Editing a nanobody against a HicA family toxin

The target is a bacterial HicA family toxin from a type II toxin-antitoxin system.

Target sequence: MARLPVCSGEEAVRAFVRAGWQLARQKGSHLSLTKPGNPNVLTVPLHRELDRGLLRALIRKAGLTVEEFEKLLR

Starting nanobody, numbered sequentially along the chain: EVQLVESGGGLVQPGGSLRLSCAASGVTYSVIIEGWFRQAPGKGREFVATHSNIGGKSRTNYADSVKGRFTISRDNAGNSVYLQMNSLRAEDTAVYYCLFIVENPKNPYDVRFYWGQGTQVTVSS

Here is the predicted structure of the unmutated complex.
């Protein structure tokens, strides 16, 4: 089982974009992403290090395993 | 490659003005977000102002603390972004970072972030 990586909001956004999510809106320090055919919206703060509970929730909402997410960070 | 060069920071008295500039070179992708964040000592990075153009919709956003005092603008080529800061206060003291988020027009899954190195703004009597 892959460990949850430590990553920034920027790194998470890049990974989600590579997984088919698109930037849809910017509000304050937060970027919202959507994916065609998916009702979820990912809201990612542009922090240097994301809260780990938040990151885990975002990965789950994106329909990814931690392992899949980690590969997208590379 | 893409490089961001920030300028215009400095020491200014309360009530004064500064104009920050951020010049991007080597940008071949479409700029979809450009703007300014700041970080005061001991605090996290804070949103200041952005201009976004996502899906053909143009928006300008300001933090509540700077509305009416700061104005973001950009040149016609889209390679530079500016922050006019008026009526400066001690609470505006921070390192200011410019941000460009760009998208490959031929591959929407290729999105890049570029941050400047920061320029110090100090508001002190």
């Amino acid at each position: 089982m892959a460990r949850l990586p430590v990553c920034s909001g920027e790194e998470a956004v890049r990974a989600f974009v590579r997984a088919g999510w698109q930037l849809a809106r910017q509000k304050g320090s937060h970027l919202s992403l959507t994916k065609p055919g998916n009702p979820n919206v990912l809201t990612v703060p542009l922090h240097r290090e994301l809260d780990r509970g938040l990151l885990r929730a975002l990965i789950r909402k994106a329909g990814l395993t931690v392992e899949e997410f980690e590969k997208l960070l590379r | 490659e893409v490089q961001l060069v920030e300028s215009g920071g400095g020491l200014v008295q309360p009530g004064g003005s500064l104009r920050l500039s951020c010049a991007a070179s080597g940008v071949t992708y479409s700029v979809i977000i450009e703007g300014w964040f700041r970080q005061a000592p001991g605090k996290g990075r804070e949103f200041v102002a952005t201009h976004s153009n996502i899906g053909g919709k143009s928006r300008t956003n300001y933090a509540d603390s700077v509305k009416g005092r700061f104005t973001i603008s950009r040149d016609n080529a889209g390679n530079s972004v500016y922050l006019q800061m008026n009526s400066l206060r001690a609470e505006d003291t921070a390192v200011y970072y410019c941000l460009f988020i760009v998208e490959n027009p031929k591959n929407p899954y290729d999105v890049r972030f570029y941050w400047g190195q920061g320029t110090q703004v100090t508001v002190s009597s």

All structures and binding outcomes here are predictions from modeled complexes, and none has been measured.

The first trial is V111M, and its predicted effect on binding is strongly unfavorable. The binder's Val111, in CDR3, rests against Val17 on a target helix. With methionine, the complex cannot be modeled reliably. Perhaps the longer, more flexible side chain fits poorly where a compact one sat. The starting sequence remains the working design.

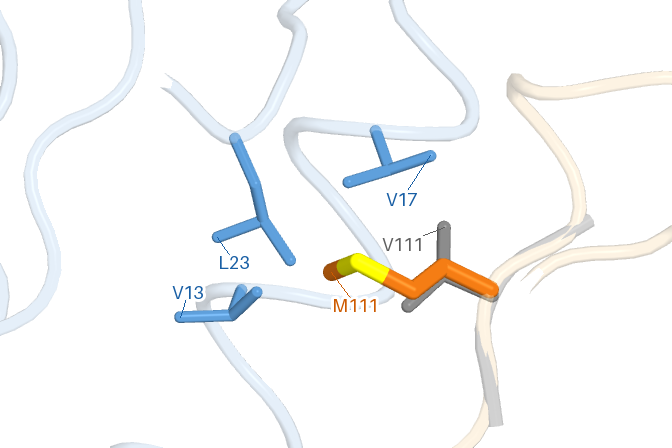
V111M laid onto the earlier design's pose near target Val13, Val17 and Leu23, with the old side chain gray, the new one orange and target residues blue. Throughout, dashed lines are the polar contacts of just the one model drawn; the description keeps to bonds found in a majority of the models.

Carrying Y109V, the binder is predicted to hold the target far more weakly than the working design does. Its Tyr109, also in CDR3, covers target Val17 and Gly20, while the variant finds no dependable placement. A glycine leaves room for a broad ring to lie close, and valine probably lacks the reach to replace it.

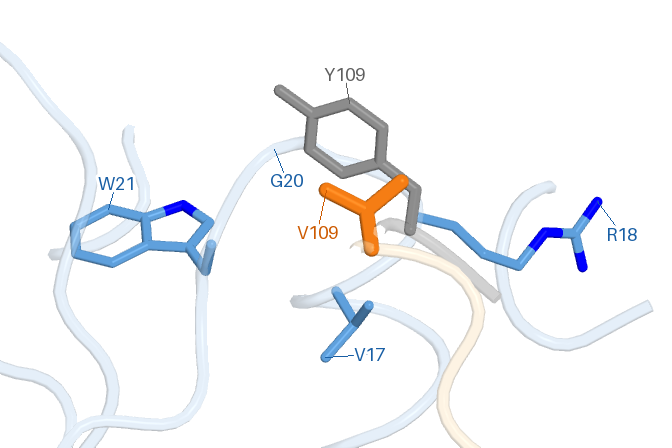
Y109V laid onto the earlier pose, with target Val17, Arg18, Gly20 and Trp21.

The F113N variant is expected to bind much worse. Phe113 of CDR3 sits among target Glu10, Val13, Leu31 and Leu46, a largely hydrophobic site where helix, strand and loop meet. With asparagine the binding mode becomes uncertain, plausibly because a small polar amide cannot fill that space.

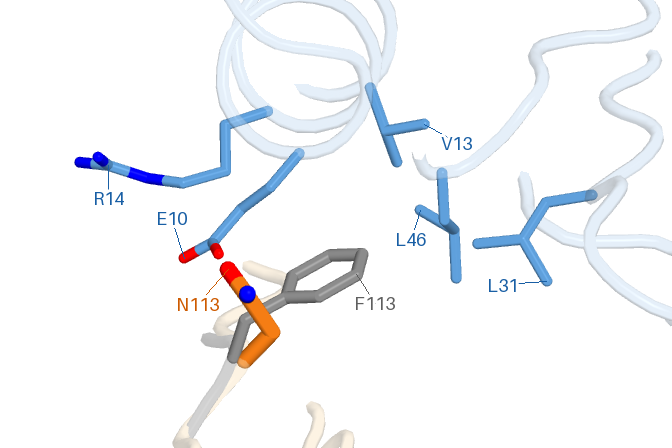
F113N laid onto the earlier pose, with target Glu10, Val13, Arg14, Leu31 and Leu46.

Incorporating D110V sharply reduces predicted affinity. The binder's Asp110 only grazes target Val17, yet the valine variant has no reliable docked structure. So faint a contact does not explain the loss, though the aspartate may help shape the loop between Tyr109 and Val111.

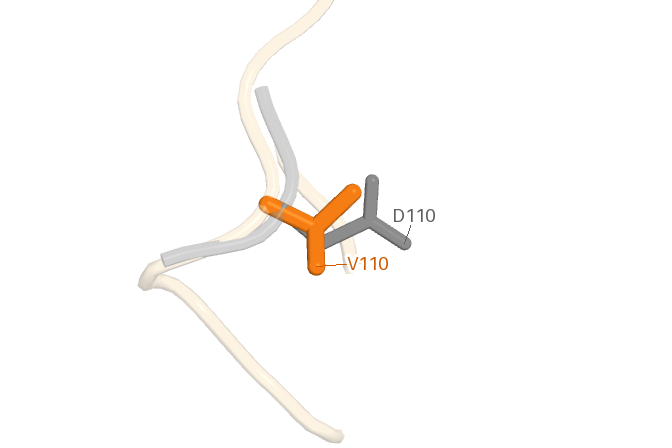
D110V laid onto the earlier pose, with no target residue close enough to draw.

For I54Y, the prediction is weakened binding. Ile54 in CDR2 lies against Ala24 and Arg25 of a target strand. Tyrosine keeps those contacts and reaches Leu23 too, so touching more of the target is not enough. The ring may simply fit this strand less comfortably than isoleucine does.

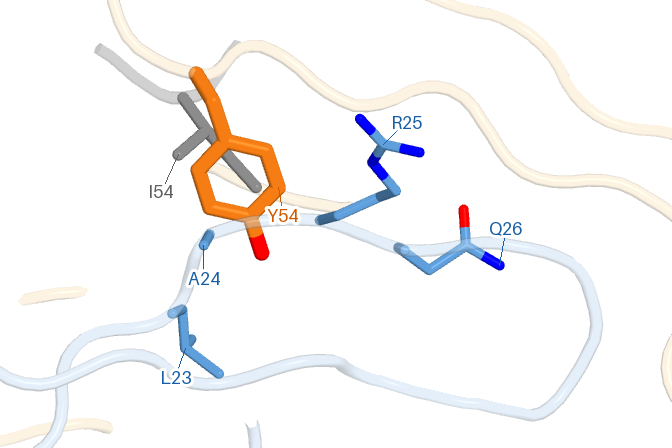
I54Y with target Leu23, Ala24, Arg25 and Gln26.

If I32H is introduced, the computed result is a large impairment. Ile32, in CDR1, just brushes target Leu23, and with histidine the model cannot place the binder with any certainty. A polar ring is probably a poor partner for that leucine.

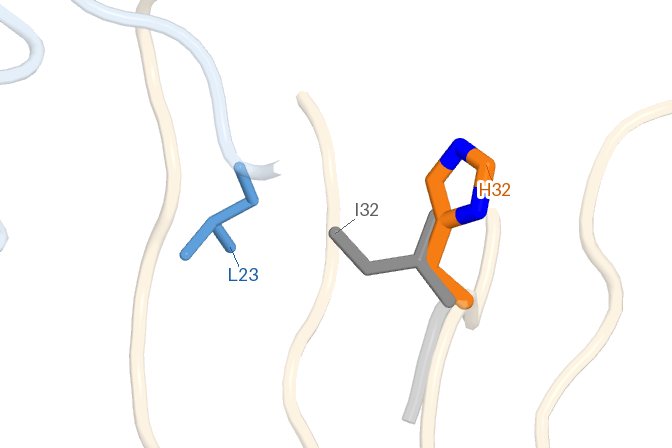
I32H laid onto the earlier pose, with target Leu23.

Next door, I33T also has a strongly unfavorable predicted effect. The binder's Ile33 leans on target Gln26, and the threonine variant yields no trustworthy complex. Threonine keeps the branched shape but is smaller and more polar, which suggests that nonpolar bulk matters here.

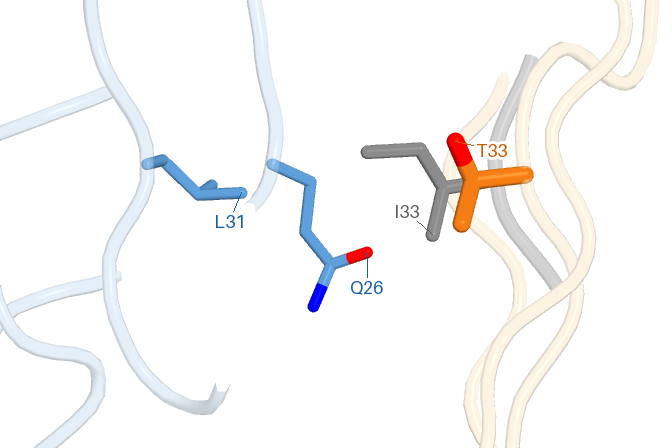
I33T laid onto the earlier pose, with target Gln26 and Leu31.

With F113D, the modeled interaction is far weaker than the working design's. The phenyl ring that met target Glu10, Val13, Leu31 and Leu46 is gone, and no clear binding mode remains. Aspartate probably shares asparagine's shortcomings, and it would add a negative charge near Glu10.

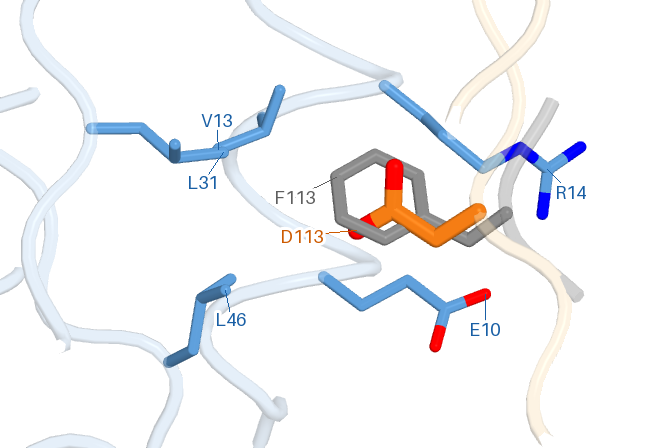
F113D laid onto the earlier pose, with target Glu10, Val13, Arg14, Leu31 and Leu46.

The F113Y variant is predicted to bind worse, although the drop is smaller than with asparagine or aspartate. Tyrosine preserves the ring, but its placement in the same target site is too uncertain to read contacts from. The added hydroxyl may be hard to accommodate. The working design is still the starting sequence.

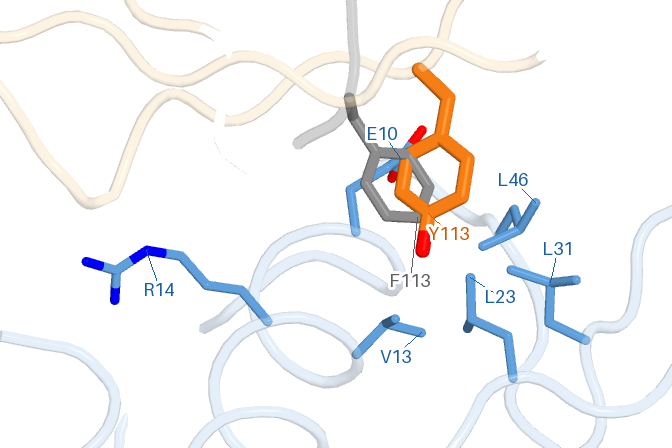
F113Y with target Glu10, Val13, Arg14, Leu23, Leu31 and Leu46.

Incorporating E103Q greatly boosts predicted affinity. Neither glutamate nor glutamine at this CDR3 position makes lasting contact with the target. Elsewhere, the binder's framework Arg45 now lies against target Arg48, but that hardly explains so large a gain. Removing the charge may affect how the loop sits. E103Q goes into the working design.

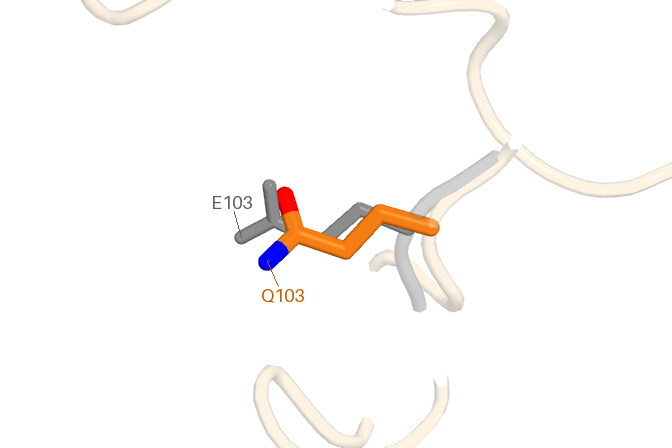
E103Q, with no target residue close enough to draw.

For E34R, predicted binding is essentially unchanged. This CDR1 position makes no persistent target contact with either side chain, which may be why it tolerates a charge reversal. Evidently, removing an acidic residue does not help everywhere, and the working design keeps Glu34.

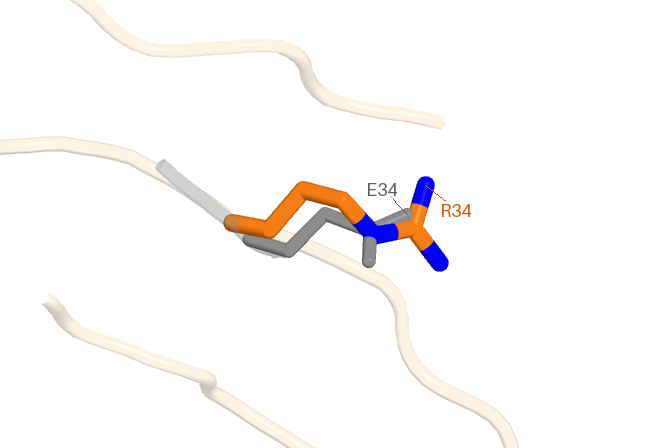
E34R, with no target residue close enough to draw.

If L99V is introduced, the models show no real change in binding. Leu99, at the base of CDR3, lightly touches target Leu46. The shorter valine loses that contact, while the binder's Asn61 regains a hydrogen bond to target Gln26 seen in the starting design. The light touch appears dispensable, but the edit offers no advantage and is not kept.

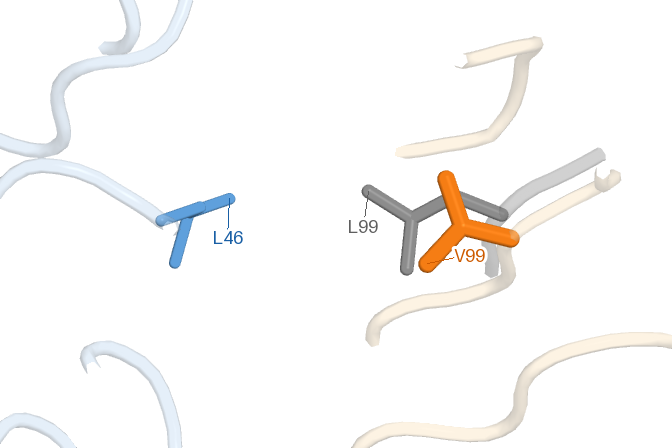
L99V with target Leu46.

The predicted effect of I32L is favorable. Where the binder's isoleucine only skimmed target Leu23, leucine settles against it, and the binder's Ile54 now reaches Leu23 as well. Moving the branch one carbon outward seems to give a closer fit while keeping the nonpolar character that histidine lacked. I32L joins E103Q in the working design.

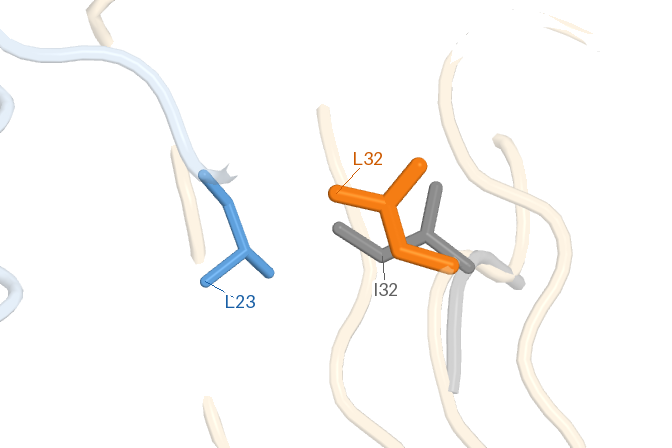
I32L with target Leu23.

Carrying L32Y, the binder forms a weaker predicted interaction than this new working design. Tyrosine still contacts target Leu23, so the loss is not a matter of a missing partner. Together with histidine, it suggests that the position prefers an aliphatic side chain to a ring bearing polar atoms. Leu32 stays.

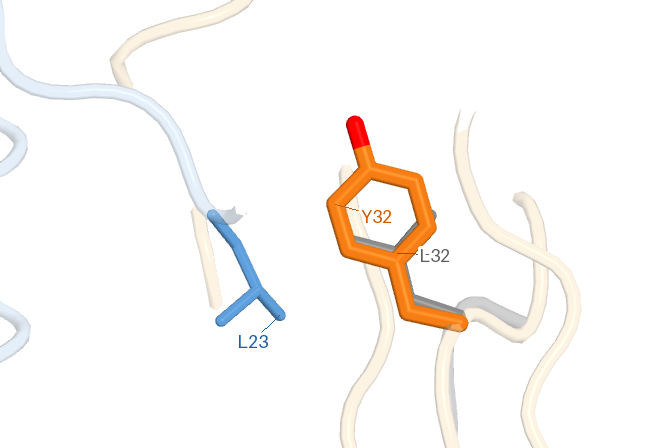
L32Y with target Leu23.

F113Y is now tried on the updated working design, and it is again expected to bind worse. Here Phe113 contacts target Glu10, Val13, Arg14, Leu31 and Leu46, whereas tyrosine retains only Glu10 and Leu46. The framework suffers too: the binder's Phe37 leaves target Ser29, and the hydrogen bonds from its Gln39 to target Arg48 and from its Arg45 to the backbone of target Leu46 disappear. The hydroxyl may keep the ring from seating fully, shifting the binder as a whole.

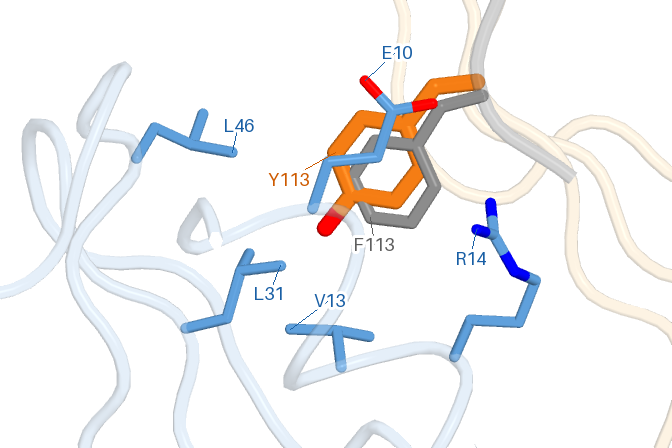
F113Y with target Glu10, Val13, Arg14, Leu31 and Leu46.

Incorporating L99S reduces predicted affinity. Like valine, serine gives up the faint contact with target Leu46. This time, however, the binder also loses Phe37's contact with target Ser29, Arg45's hydrogen bond to the target Leu46 backbone and Thr50's hydrogen bond to target Gln26. Since valine is tolerated, position 99 probably needs some hydrophobic bulk to support the binding face.

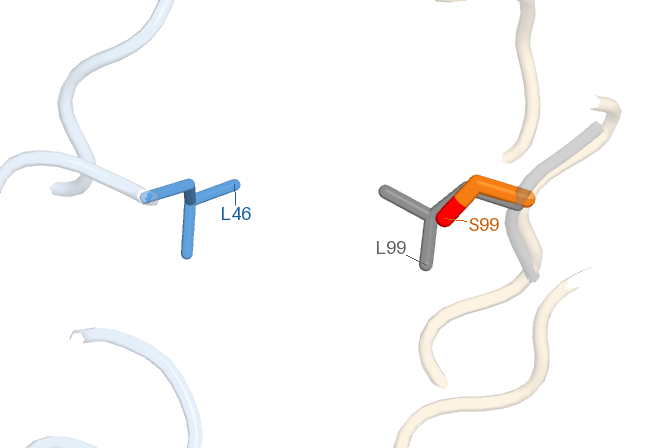
L99S with target Leu46.

For I54P, the prediction is greatly weakened binding. The binder's Ile54 by now spans target Leu23, Ala24 and Arg25, and proline holds none of them. The binder's Phe37 also parts from target Ser29, and a hydrogen bond gained between its Asn61 and target Gln26 does not make up the difference. Proline has little reach and restricts the backbone, so it may distort CDR2 as well. The working design keeps Ile54.

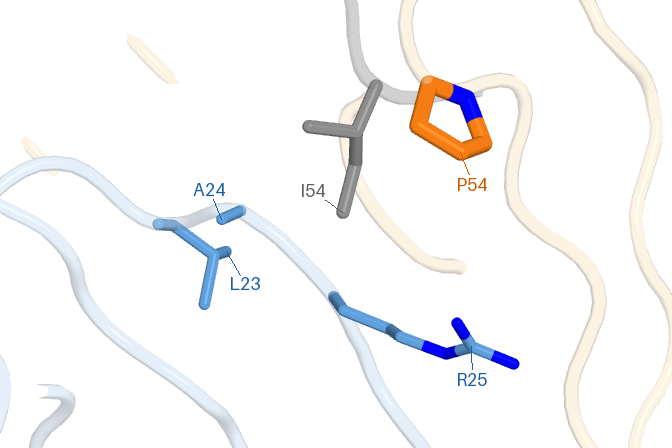
I54P with target Leu23, Ala24 and Arg25.

If I101A is introduced, the computed result is an improvement in binding. Ile101 in CDR3 contacts target Leu31, and alanine makes no lasting contact at all. Instead, the binder's Ile33 takes up Leu31, its Arg45 forms a salt bridge with target Glu10, and its Trp115 lies against that same glutamate. Phe113 gives up target Arg14 and Leu46 in the process. The larger side chain may have been keeping the surfaces from settling together. I101A is carried forward.

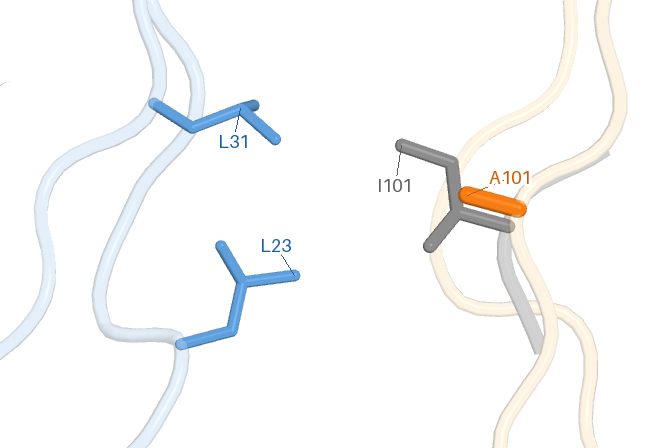
I101A with target Leu23 and Leu31.

P108L has a neutral predicted effect on binding. Proline and leucine at this CDR3 position both make only glancing contact with target Val17. The position seems too peripheral for the added hydrophobic surface to count, and the edit is left out.

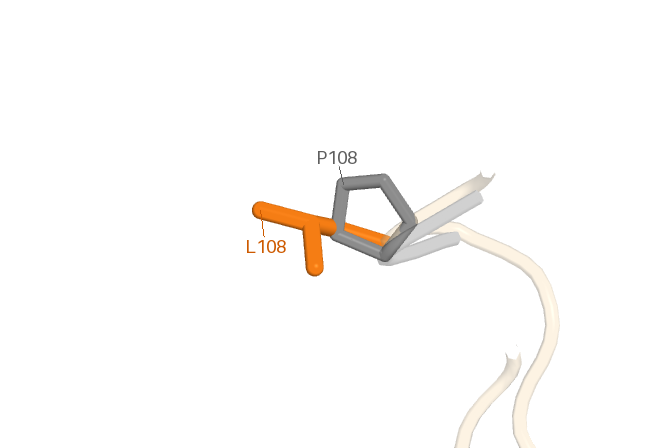
P108L, with no target residue close enough to draw.

The best design overall is I32L/I101A/E103Q. It is predicted to bind far better than the starting nanobody, and its interface is modeled with confidence.

Final sequence: EVQLVESGGGLVQPGGSLRLSCAASGVTYSVLIEGWFRQAPGKGREFVATHSNIGGKSRTNYADSVKGRFTISRDNAGNSVYLQMNSLRAEDTAVYYCLFAVQNPKNPYDVRFYWGQGTQVTVSS

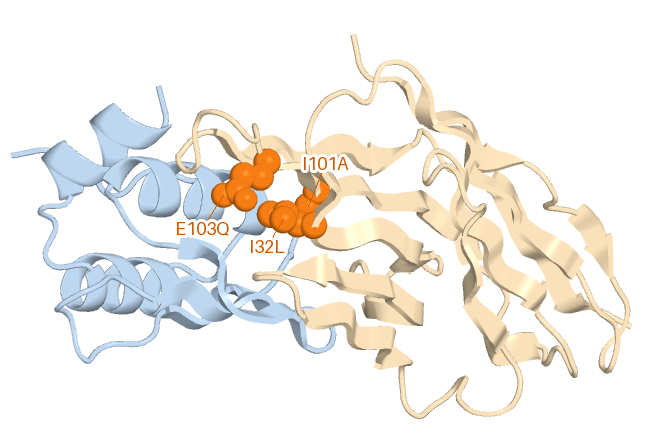
The whole final complex, with the target pale blue, the binder pale orange and the side chains that differ from the start as orange spheres.

What the predictions favor against this target is closely fitted hydrophobic contact from the binder's loops. In CDR3, that means phenylalanine at 113 against target Glu10, Val13 and Leu31, a compact valine at 111 against Val17, and tyrosine's broad ring at 109 over Val17 and Gly20. Along the target's strands, it means aliphatic side chains: binder Leu32 on Leu23, Ile33 on Gln26 and Leu31, and Ile54 across Leu23, Ala24 and Arg25.

The rest of the modeled interface comes from binder residues that were never edited, so their preferences are untested. Phe37 and Phe47 cover the target loop around Ser29, while Thr50 hydrogen bonds to target Gln26 and Gln39 to target Arg48. Arg45 and Trp115 both engage target Glu10, and Arg45 also hydrogen bonds to the target Leu46 backbone. Like charges remain close together where binder Arg45 meets target Arg48 and binder Arg59 meets target Arg25.

Among binder positions with little or no direct contact, the predictions favor a small residue at 101, neutral glutamine at 103, aspartate kept at 110, and leucine or valine at 99. They argue against polar replacements at 33, 99 and 113, where even tyrosine's hydroxyl is unwelcome. They also disfavor histidine or tyrosine at 32, tyrosine or proline at 54, a shorter side chain at 109 and a longer one at 111. On this surface, how a side chain fits appears to matter more than how much of the target it touches.